Side-chain swaps in an antibody Fv against a yeast TPR protein

The target is the TPR repeat-containing protein associated with Hsp90, from Saccharomyces cerevisiae.

Target sequence: SQFEKQKEQGNSLFKQGLYREAVHCYDQLITAQPQNPVGYSNKAMALIKLGEYTQAIQMCQQGLRYTSTAEHVAIRSKLQYRLELAQGAVGSVQIPVVEVDELPEGYDRS

Starting Fv, with VH and VL each numbered sequentially: VH: QVQLVQSGAEVKKPGASVKVSCKGSGYNIRIHFMHWVRQAPGQRLEWIGEILALIDSTKYNQKFKGRVTLTVDISASTAYMELSSLRSEDTAVYYCARPDYRINALIWGQGTLVTVSS VL: DVVMTQSPLSLPVTPGEPASISCRSSQSLLDSDGYNFLNWYLQKPGQSPQLLIYGASNRASGVPDRFSGSGSGTDFTLKISRVEAEDVGVYYCMQVFGIPLTFGQGTKVEIK

Modelled complex:
């Protein structure tokens, strides 16, 4: 689908370290499906990579509102992780965020 | 380290209400889901509901609709479960539990026995 | 709601012998990344449930290697290679795929 193609394009940009470009793609997902938490989850991670933690927190809050029953528990975990990461970074005035080589278990490939 | 410490055992009469507390430490209660689960004698564990203070979200098992209220006092780092119109069938151990998102499992409180007897 | 069905419900064992517990879910617990949202707990008398296995097959910290989990999708198995006296209690499978969170009936393991 077009949604899946846009998601894959955003994820490819993310893998290349082109995080601002990835955010643009994920914004398209949110525009296409504003009640689907996937766009919010992916955008939050890209914003974290850009050091835009306040905006990442907002994306996590919005995404969590659209998690529902069964299919969305995995997305809750991703949103929860990203929220905790961004909240910690906002509270840390002088400590640079050190990027790890691997994403956490349960990272959404979609 | 994350710890969940619950209030003590309670004995109640039918028709009364009970409010069980769950004090969380070692984490930010505002941004984590808190689940409530109970176990009646000889029965399986049963989910009561969940709350996330960050977004003012509560969800309840339909079995308890209208009788259960979940709240969080962020400043006290304490979650509460209130169950009203108690019946003898509500006799159970009540647990609070917080997800550990890294392993998708629960961190449990020690449990609170609520006994409802006439 | 996802229905979790365990068998057997009662499992008397002789110490040193193996034990096997089956858990079936009414819906697949497997996500698109290949993760199974199925956990196993042991509840000893008078205690809170203790996590044994998460993600169907991963031992929790401090759990002896005689415990192992397997299966995927809707069919899961917990095995104890050699039952010890401290393994007595009720074993539950639990799905964490969605709310309401649901549990199996429990399997009471006891020394015969």
């Amino acid at each position: 689908s077009q949604f899946e193609k846009q998601k894959e394009q955003g994820n490819s940009l993310f893998k290349q370290g082109l995080y601002r470009e990835a955010v643009h793609c994920y914004d398209q997902l949110i525009t296409a499906q504003p009640q689907n938490p996937v766009g919010y989850s992916n955008k939050a991670m890209a914003l974290i990579k850009l050091g835009e933690y306040t905006q990442a927190i907002q994306m996590c809050q919005q995404g969590l509102r659209y998690t529902s029953t069964a299919e969305h528990v995995a997305i809750r975990s991703k949103l929860q992780y990203r929220l905790e990461l961004a909240q910690g970074a906002v509270g840390s005035v002088q400590i640079p965020v050190v990027e790890v080589d691997e994403l956490p278990e349960g990272y959404d490939r979609s | 380290q994350v710890q969940l410490v619950q209030s003590g055992a309670e004995v109640k009469k039918p028709g009364a209400s009970v409010k069980v507390s769950c004090k969380g430490s070692g984490y930010n209660i505002r941004i984590h889901f808190m689940h409530w689960v109970r176990q009646a004698p000889g029965q399986r564990l049963e989910w009561i509901g969940e709350i996330l203070a960050l977004i003012d979200s509560t969800k309840y098992n339909q079995k308890f609709k209208g009788r259960v209220t979940l709240t969080v006092d962020i400043s006290a780092s304490t979650a509460y479960m209130e169950l009203s119109s108690l019946r003898s069938e509500d006799t159970a151990v009540y647990y609070c539990a917080r997800p550990d998102y890294r392993i998708n499992a629960l961190i449990w409180g020690q449990g609170t026995l609520v006994t409802v007897s006439s | 709601d996802v229905v979790m069905t365990q068998s057997p419900l009662s499992l008397p064992v002789t110490p040193g012998e193996p034990a096997s517990i089956s858990c079936r879910s009414s819906q697949s617990l497997l996500d698109s990344d290949g993760y199974n949202f199925l956990n196993w707990y042991l509840q000893k008398p008078g205690q809170s449930p203790q996590l044994l296995i998460y993600g169907a097959s991963n031992r929790a910290s401090g759990v002896p290697d005689r415990f192992s989990g397997s299966g995927s999708g809707t069919d899961f198995t917990l095995k104890i290679s050699r039952v010890e006296a401290e393994d007595v209690g009720v074993y539950y499978c639990m799905q964490v795929f969605g709310i309401p969170l649901t549990f199996g009936q429990g399997t009471k393991v006891e020394i015969k």

All structures and outcomes here are computed predictions, not measurements, and real binding may differ.

Problem: With the starting Fv as the template, what do VH F33W and VL G98Q do?

Solution: Predicted affinity is about the same, and the template stays. The larger VH W33 lies against target R76 just as phenylalanine does. VL Q98 settles against target A70, but its neighbor VL F97 lets go of that residue, so one contact may simply replace another.

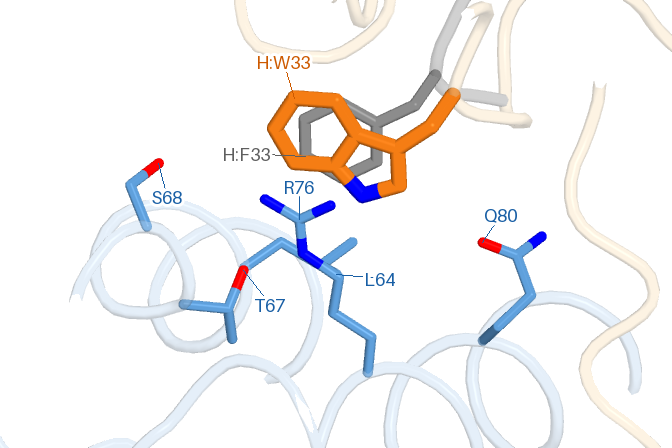
VH F33W near target R76 and Q80, with the old side chain gray, the new one orange and target residues blue. Each close-up shows one of several predicted models, with close polar atoms joined by dashes; some don't hold up in repeat predictions, and the text doesn't count them.

Problem: How does the template respond to VH L54H and VH I55W?

Solution: The modelled interface deteriorates sharply, and both swaps are dropped. In the template, VH L54 rests on target Q61 and L83, while VH I55 covers target Q61, L64 and R65. Neither replacement can be placed reliably, so contacts cannot explain the loss.

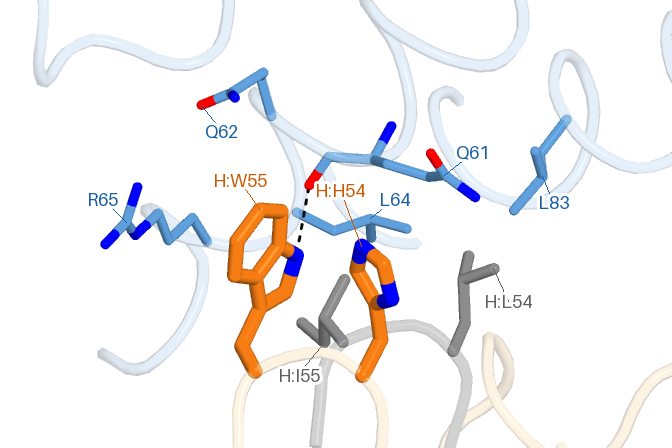
VH L54H and I55W beside target Q61, L64, R65 and L83.

Problem: What follows from pairing VH I31Y with VL D33E?

Solution: Predicted affinity hardly moves, so neither is kept. VH Y31 retains the backbone hydrogen bond to target Q80 and the contact with L83, trading E84 for Q87. The longer VL E33 forms a salt bridge with target K78 but also sits near target E105, where repulsion may offset the gain.

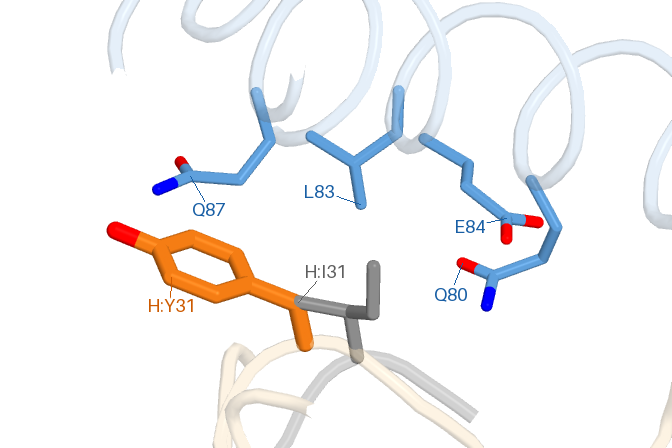
VH I31Y with target Q80, L83, E84 and Q87.

Problem: What happens with VH F33Y and VH P99F?

Solution: Predicted affinity is higher, and this variant becomes the template. VH Y33 still leans on target R76, now hydrogen bonds to it, and also meets target Q80. VH F99 grazes target S77 and Q80, where proline makes no lasting contact. This variant alone cannot show which swap matters.

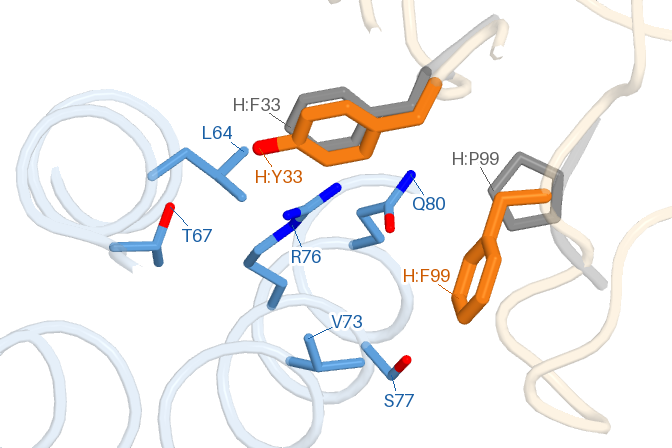
VH F33Y and P99F near target V73, R76, S77 and Q80.

Problem: How do VH F99L and VH I103T fare?

Solution: The modelled interface deteriorates, and the template stands. VH L99 brushes target V73 instead of S77 and Q80, and VH T103 only skims target P104. Such faint contacts explain little. The ring at VH 99 may help shape its loop, CDR-H3, though the threonine could also be responsible.

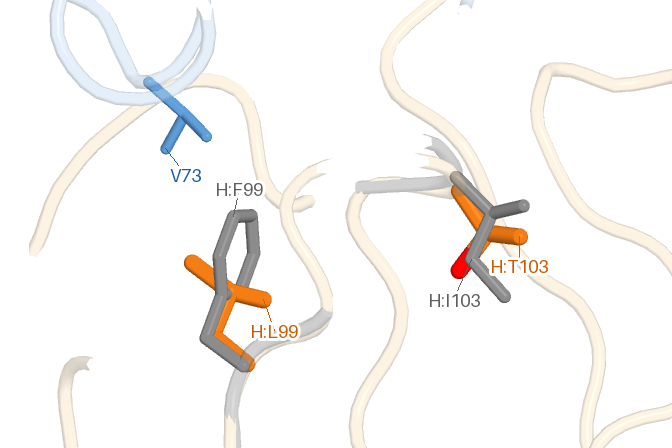
VH F99L and I103T near target V73, with the old binder overlaid on the new pose.

Problem: What is the effect of VH R30Y with VL G98S?

Solution: Predicted affinity is essentially unchanged, and neither swap is adopted. VH Y30 gives up arginine's glancing contacts with target Q61 and Q87, while VL S98 rests against target A70. Both positions seem peripheral to the interface.

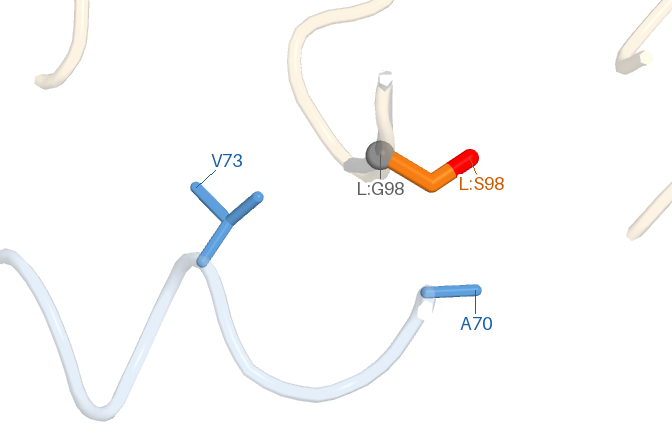
VL G98S beside target A70 and V73, with the old binder overlaid on the new pose.

Problem: Where do VH I55E and VH Y101Q lead?

Solution: Predicted affinity is lower, so both are discarded. VH E55 gains a salt bridge with target R65 but loses isoleucine's packing against Q61 and L64. VH Q101 keeps tyrosine's partners, target S77, Q80, Y81 and E84, and adds a backbone hydrogen bond to S77. The new polar bonds may not repay the loss of nonpolar surface at one or both positions.

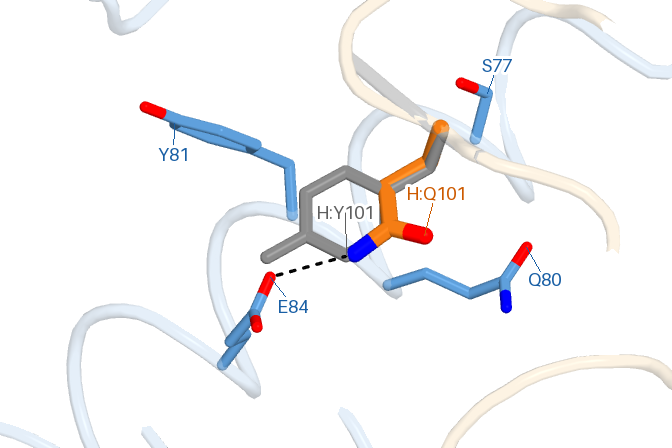
VH Y101Q among target S77, Q80, Y81 and E84, with the old binder overlaid on the new pose.

Problem: What comes of VH E50Y together with VH Y101N?

Solution: The modelled interface deteriorates severely, and the template is retained. The swaps remove the acid that pairs with target R76 and the ring that lies across target S77, Q80 and Y81. Either loss could plausibly be costly, but the variant's pose is too uncertain to say what the new residues do.

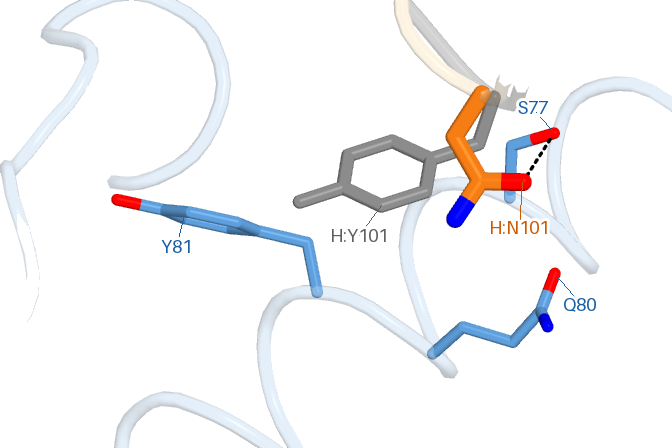
VH Y101N with target S77, Q80 and Y81, the old binder overlaid on the new pose.

Problem: How does a variant with VH I31L and VH Y33F compare?

Solution: Its predicted affinity is similar, and it is set aside. The pose shifts, and VH L31 keeps the backbone hydrogen bond to target Q80 while leaving L83 and E84. VH F33 loses the hydrogen bond to target R76 but still presses on R76 and Q80. The hydroxyl looks dispensable, although new hydrogen bonds elsewhere may compensate.

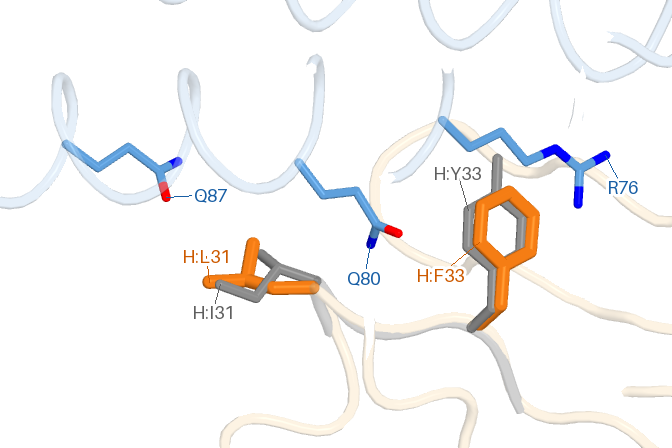
VH I31L and Y33F near target R76, Q80 and Q87, with the old binder overlaid on the new pose.

Problem: What do VH Y101T and VL I99T bring?

Solution: Lower predicted affinity, so the template holds. The short VH T101 reaches only target Q80, giving up S77, Y81 and the hydrogen bond to E84. VL T99 gains a backbone-to-backbone hydrogen bond with target E71. Losing tyrosine's broad coverage is the likelier cause, though the swaps are not tested apart.

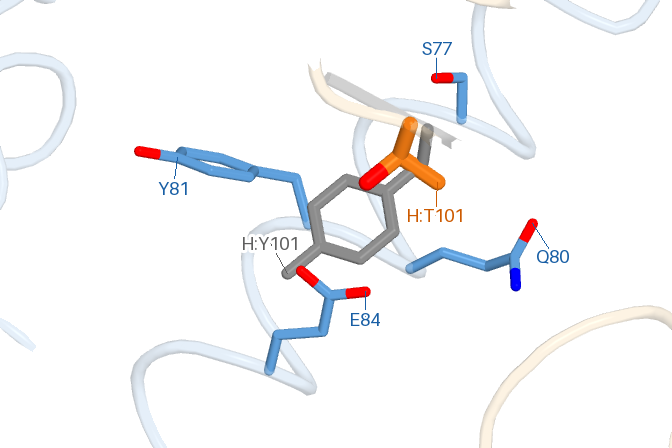
VH Y101T with target S77, Q80, Y81 and E84, the old binder overlaid on the new pose.

Problem: What if VH Y33F is combined with VL G98Q?

Solution: Predicted affinity stays level, and the template is unchanged. VH F33 again lies against target R76 and Q80 without the hydrogen bond, suggesting that the ring matters more than the hydroxyl. VL Q98 contacts target A70 and E71, but a larger residue here once more brings no evident benefit.

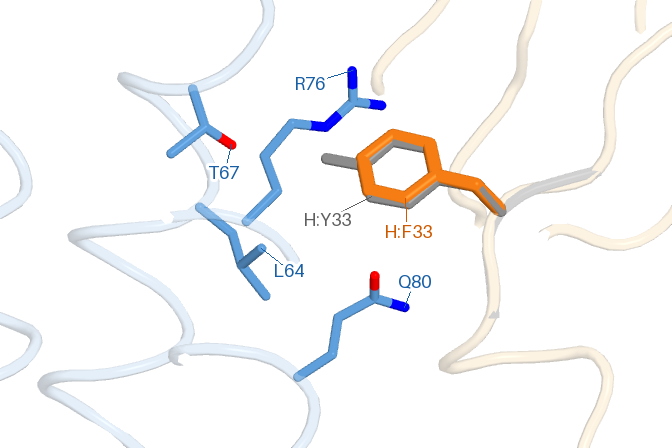
VH Y33F amid target L64, T67, R76 and Q80.

Problem: What results from VH L54F and VL Y35N?

Solution: The modelled interface improves, and both swaps enter the template. VH F54 keeps leucine's contacts with target Q61 and L83 and extends to I57 and L64. VL 35 has no lasting target contact as either residue. The gain therefore probably comes from the ring filling this largely hydrophobic patch more completely.

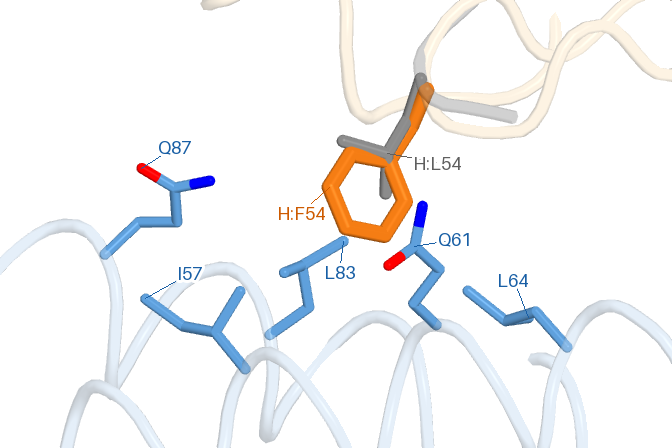
VH L54F with target I57, Q61, L64 and L83, the old binder overlaid on the new pose.

Problem: How do VH R30Y and VH F54L affect this template?

Solution: Predicted affinity is lower, and the variant is dropped. Back as leucine, VH 54 no longer reaches target I57 and L64. Since VH R30Y makes little difference in its earlier pairing and VL N35 is still present, the result strengthens the case for phenylalanine.

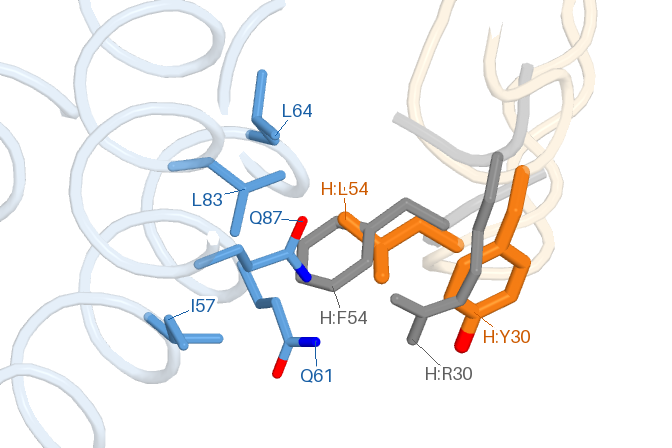
VH R30Y and F54L near target I57, Q61, L64, L83 and Q87.

Problem: What is the outcome of VH Y33Q with VH K59H?

Solution: Predicted affinity is far lower, and neither swap survives. VH Q33 still touches target R76 but loses Q80. VH H59 meets target S68 and removes a lysine charge close to target R76, which would ordinarily seem helpful. That points to the missing ring at VH 33, without clearing the histidine.

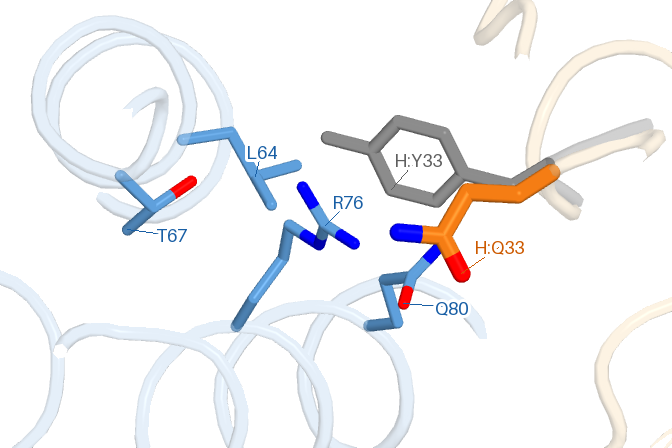
VH Y33Q amid target L64, T67, R76 and Q80.

Problem: What happens when CDR-L3 takes VL P100S and VL L101Y?

Solution: Predicted affinity is higher, making this variant the template. Neither original residue holds a contact with the target. VL S100 makes none either, and VL Y101 only grazes target R76, so direct contacts do not explain the gain. A change in loop shape or in how VL sits against VH is possible.

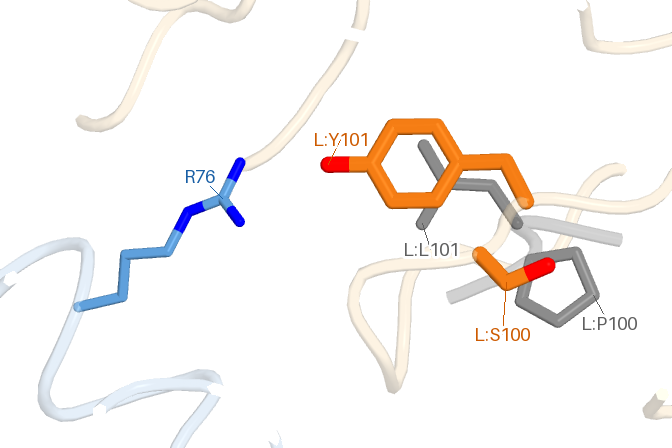
VL P100S and L101Y near target R76.

Problem: How does the pair VH Y33W and VH F99H perform?

Solution: The modelled interface deteriorates, so the template remains. VH W33 keeps target R76 but not Q80, which VH H99 only brushes. Hydrogen bonds from VH H32 to target E84 and from VH N104 to target S77 also disappear. Tryptophan is tolerated in the starting Fv, so the cost may lie in replacing VH F99 or in the changed surroundings.

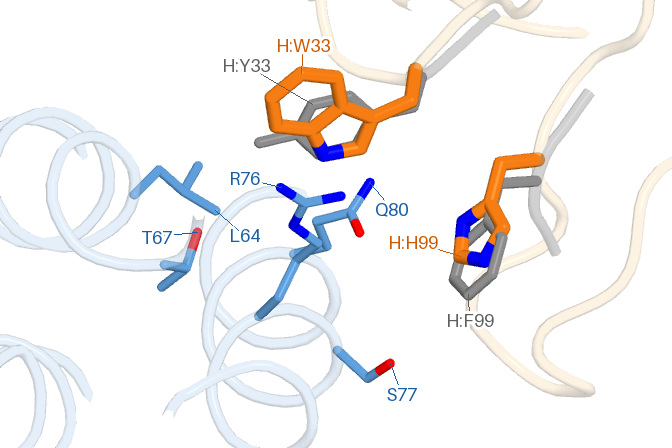
VH Y33W and F99H beside target R76, S77 and Q80.

Problem: What do VH I31L and VH Y33F do on the current template?

Solution: Predicted affinity is much the same, and they are not carried forward. VH L31 preserves the backbone hydrogen bond to target Q80 and the contacts with L83 and E84, adding Q87. VH F33 covers target R76 and Q80 like the tyrosine, which makes no hydrogen bond to R76 in this template. Both swaps appear conservative.

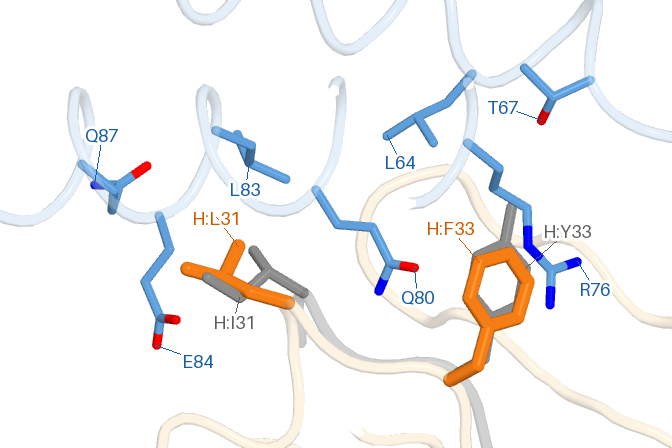
VH I31L and Y33F with target R76, Q80, L83, E84 and Q87.

Problem: What follows from VH F54Q and VH I55Y?

Solution: Predicted affinity is much lower, and both are rejected. VH Q54 merely skims target Q61 and Q87, abandoning I57, L64 and L83. VH Y55 hydrogen bonds to target Q61 but leaves L64 and R65, and target E84 loses its bonds to VH H32 and VH R102. Uncovering the hydrophobic patch is probably the main cost.

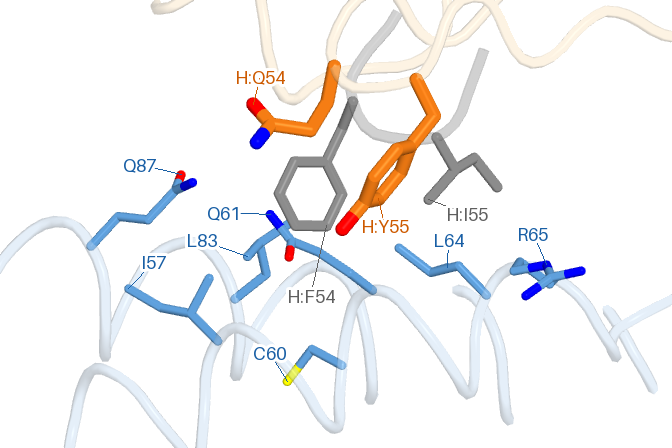
VH F54Q and I55Y with target I57, Q61, L64, R65 and L83.

The best design overall carries VH F33Y, L54F and P99F with VL Y35N, P100S and L101Y. Its predicted affinity is far higher than that of the starting Fv, and its interface is modelled with confidence.

Final sequence: VH: QVQLVQSGAEVKKPGASVKVSCKGSGYNIRIHYMHWVRQAPGQRLEWIGEILAFIDSTKYNQKFKGRVTLTVDISASTAYMELSSLRSEDTAVYYCARFDYRINALIWGQGTLVTVSS VL: DVVMTQSPLSLPVTPGEPASISCRSSQSLLDSDGNNFLNWYLQKPGQSPQLLIYGASNRASGVPDRFSGSGSGTDFTLKISRVEAEDVGVYYCMQVFGISYTFGQGTKVEIK

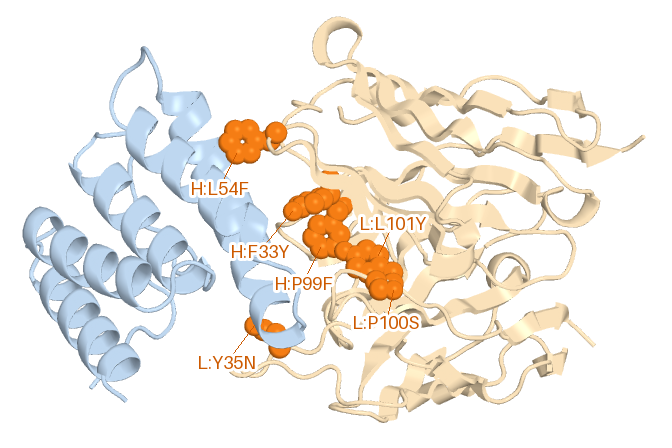
The whole final complex, with the target pale blue, the binder pale orange and side chains that differ from the start as orange spheres.

Against this target, the predictions favor nonpolar cover for the helical patch formed by I57, Q61, L64, R65 and L83, best supplied here by VH F54 and VH I55. Around target R76 they favor an aromatic ring at VH 33, with tyrosine and phenylalanine about equal, and the salt bridge from VH E50. VH Y101 spans target S77, Q80, Y81 and E84, supported by polar bonds from VH H32, R102 and N104. VH F99 and the pair VL S100 and Y101 also accompany higher predicted affinity, perhaps through loop structure, since they scarcely meet the target.

There is latitude at VH 31, where isoleucine, leucine and tyrosine all keep the backbone bond to target Q80, and at VL 98. The predictions disfavor variants that put polar or oversized residues at VH 54 and 55, remove the ring at VH 33, replace VH E50 or F99, or shorten VH Y101. Because the swaps come in pairs, each assignment is an inference, but a new hydrogen bond or salt bridge repeatedly fails to rescue predicted affinity when central packing is lost.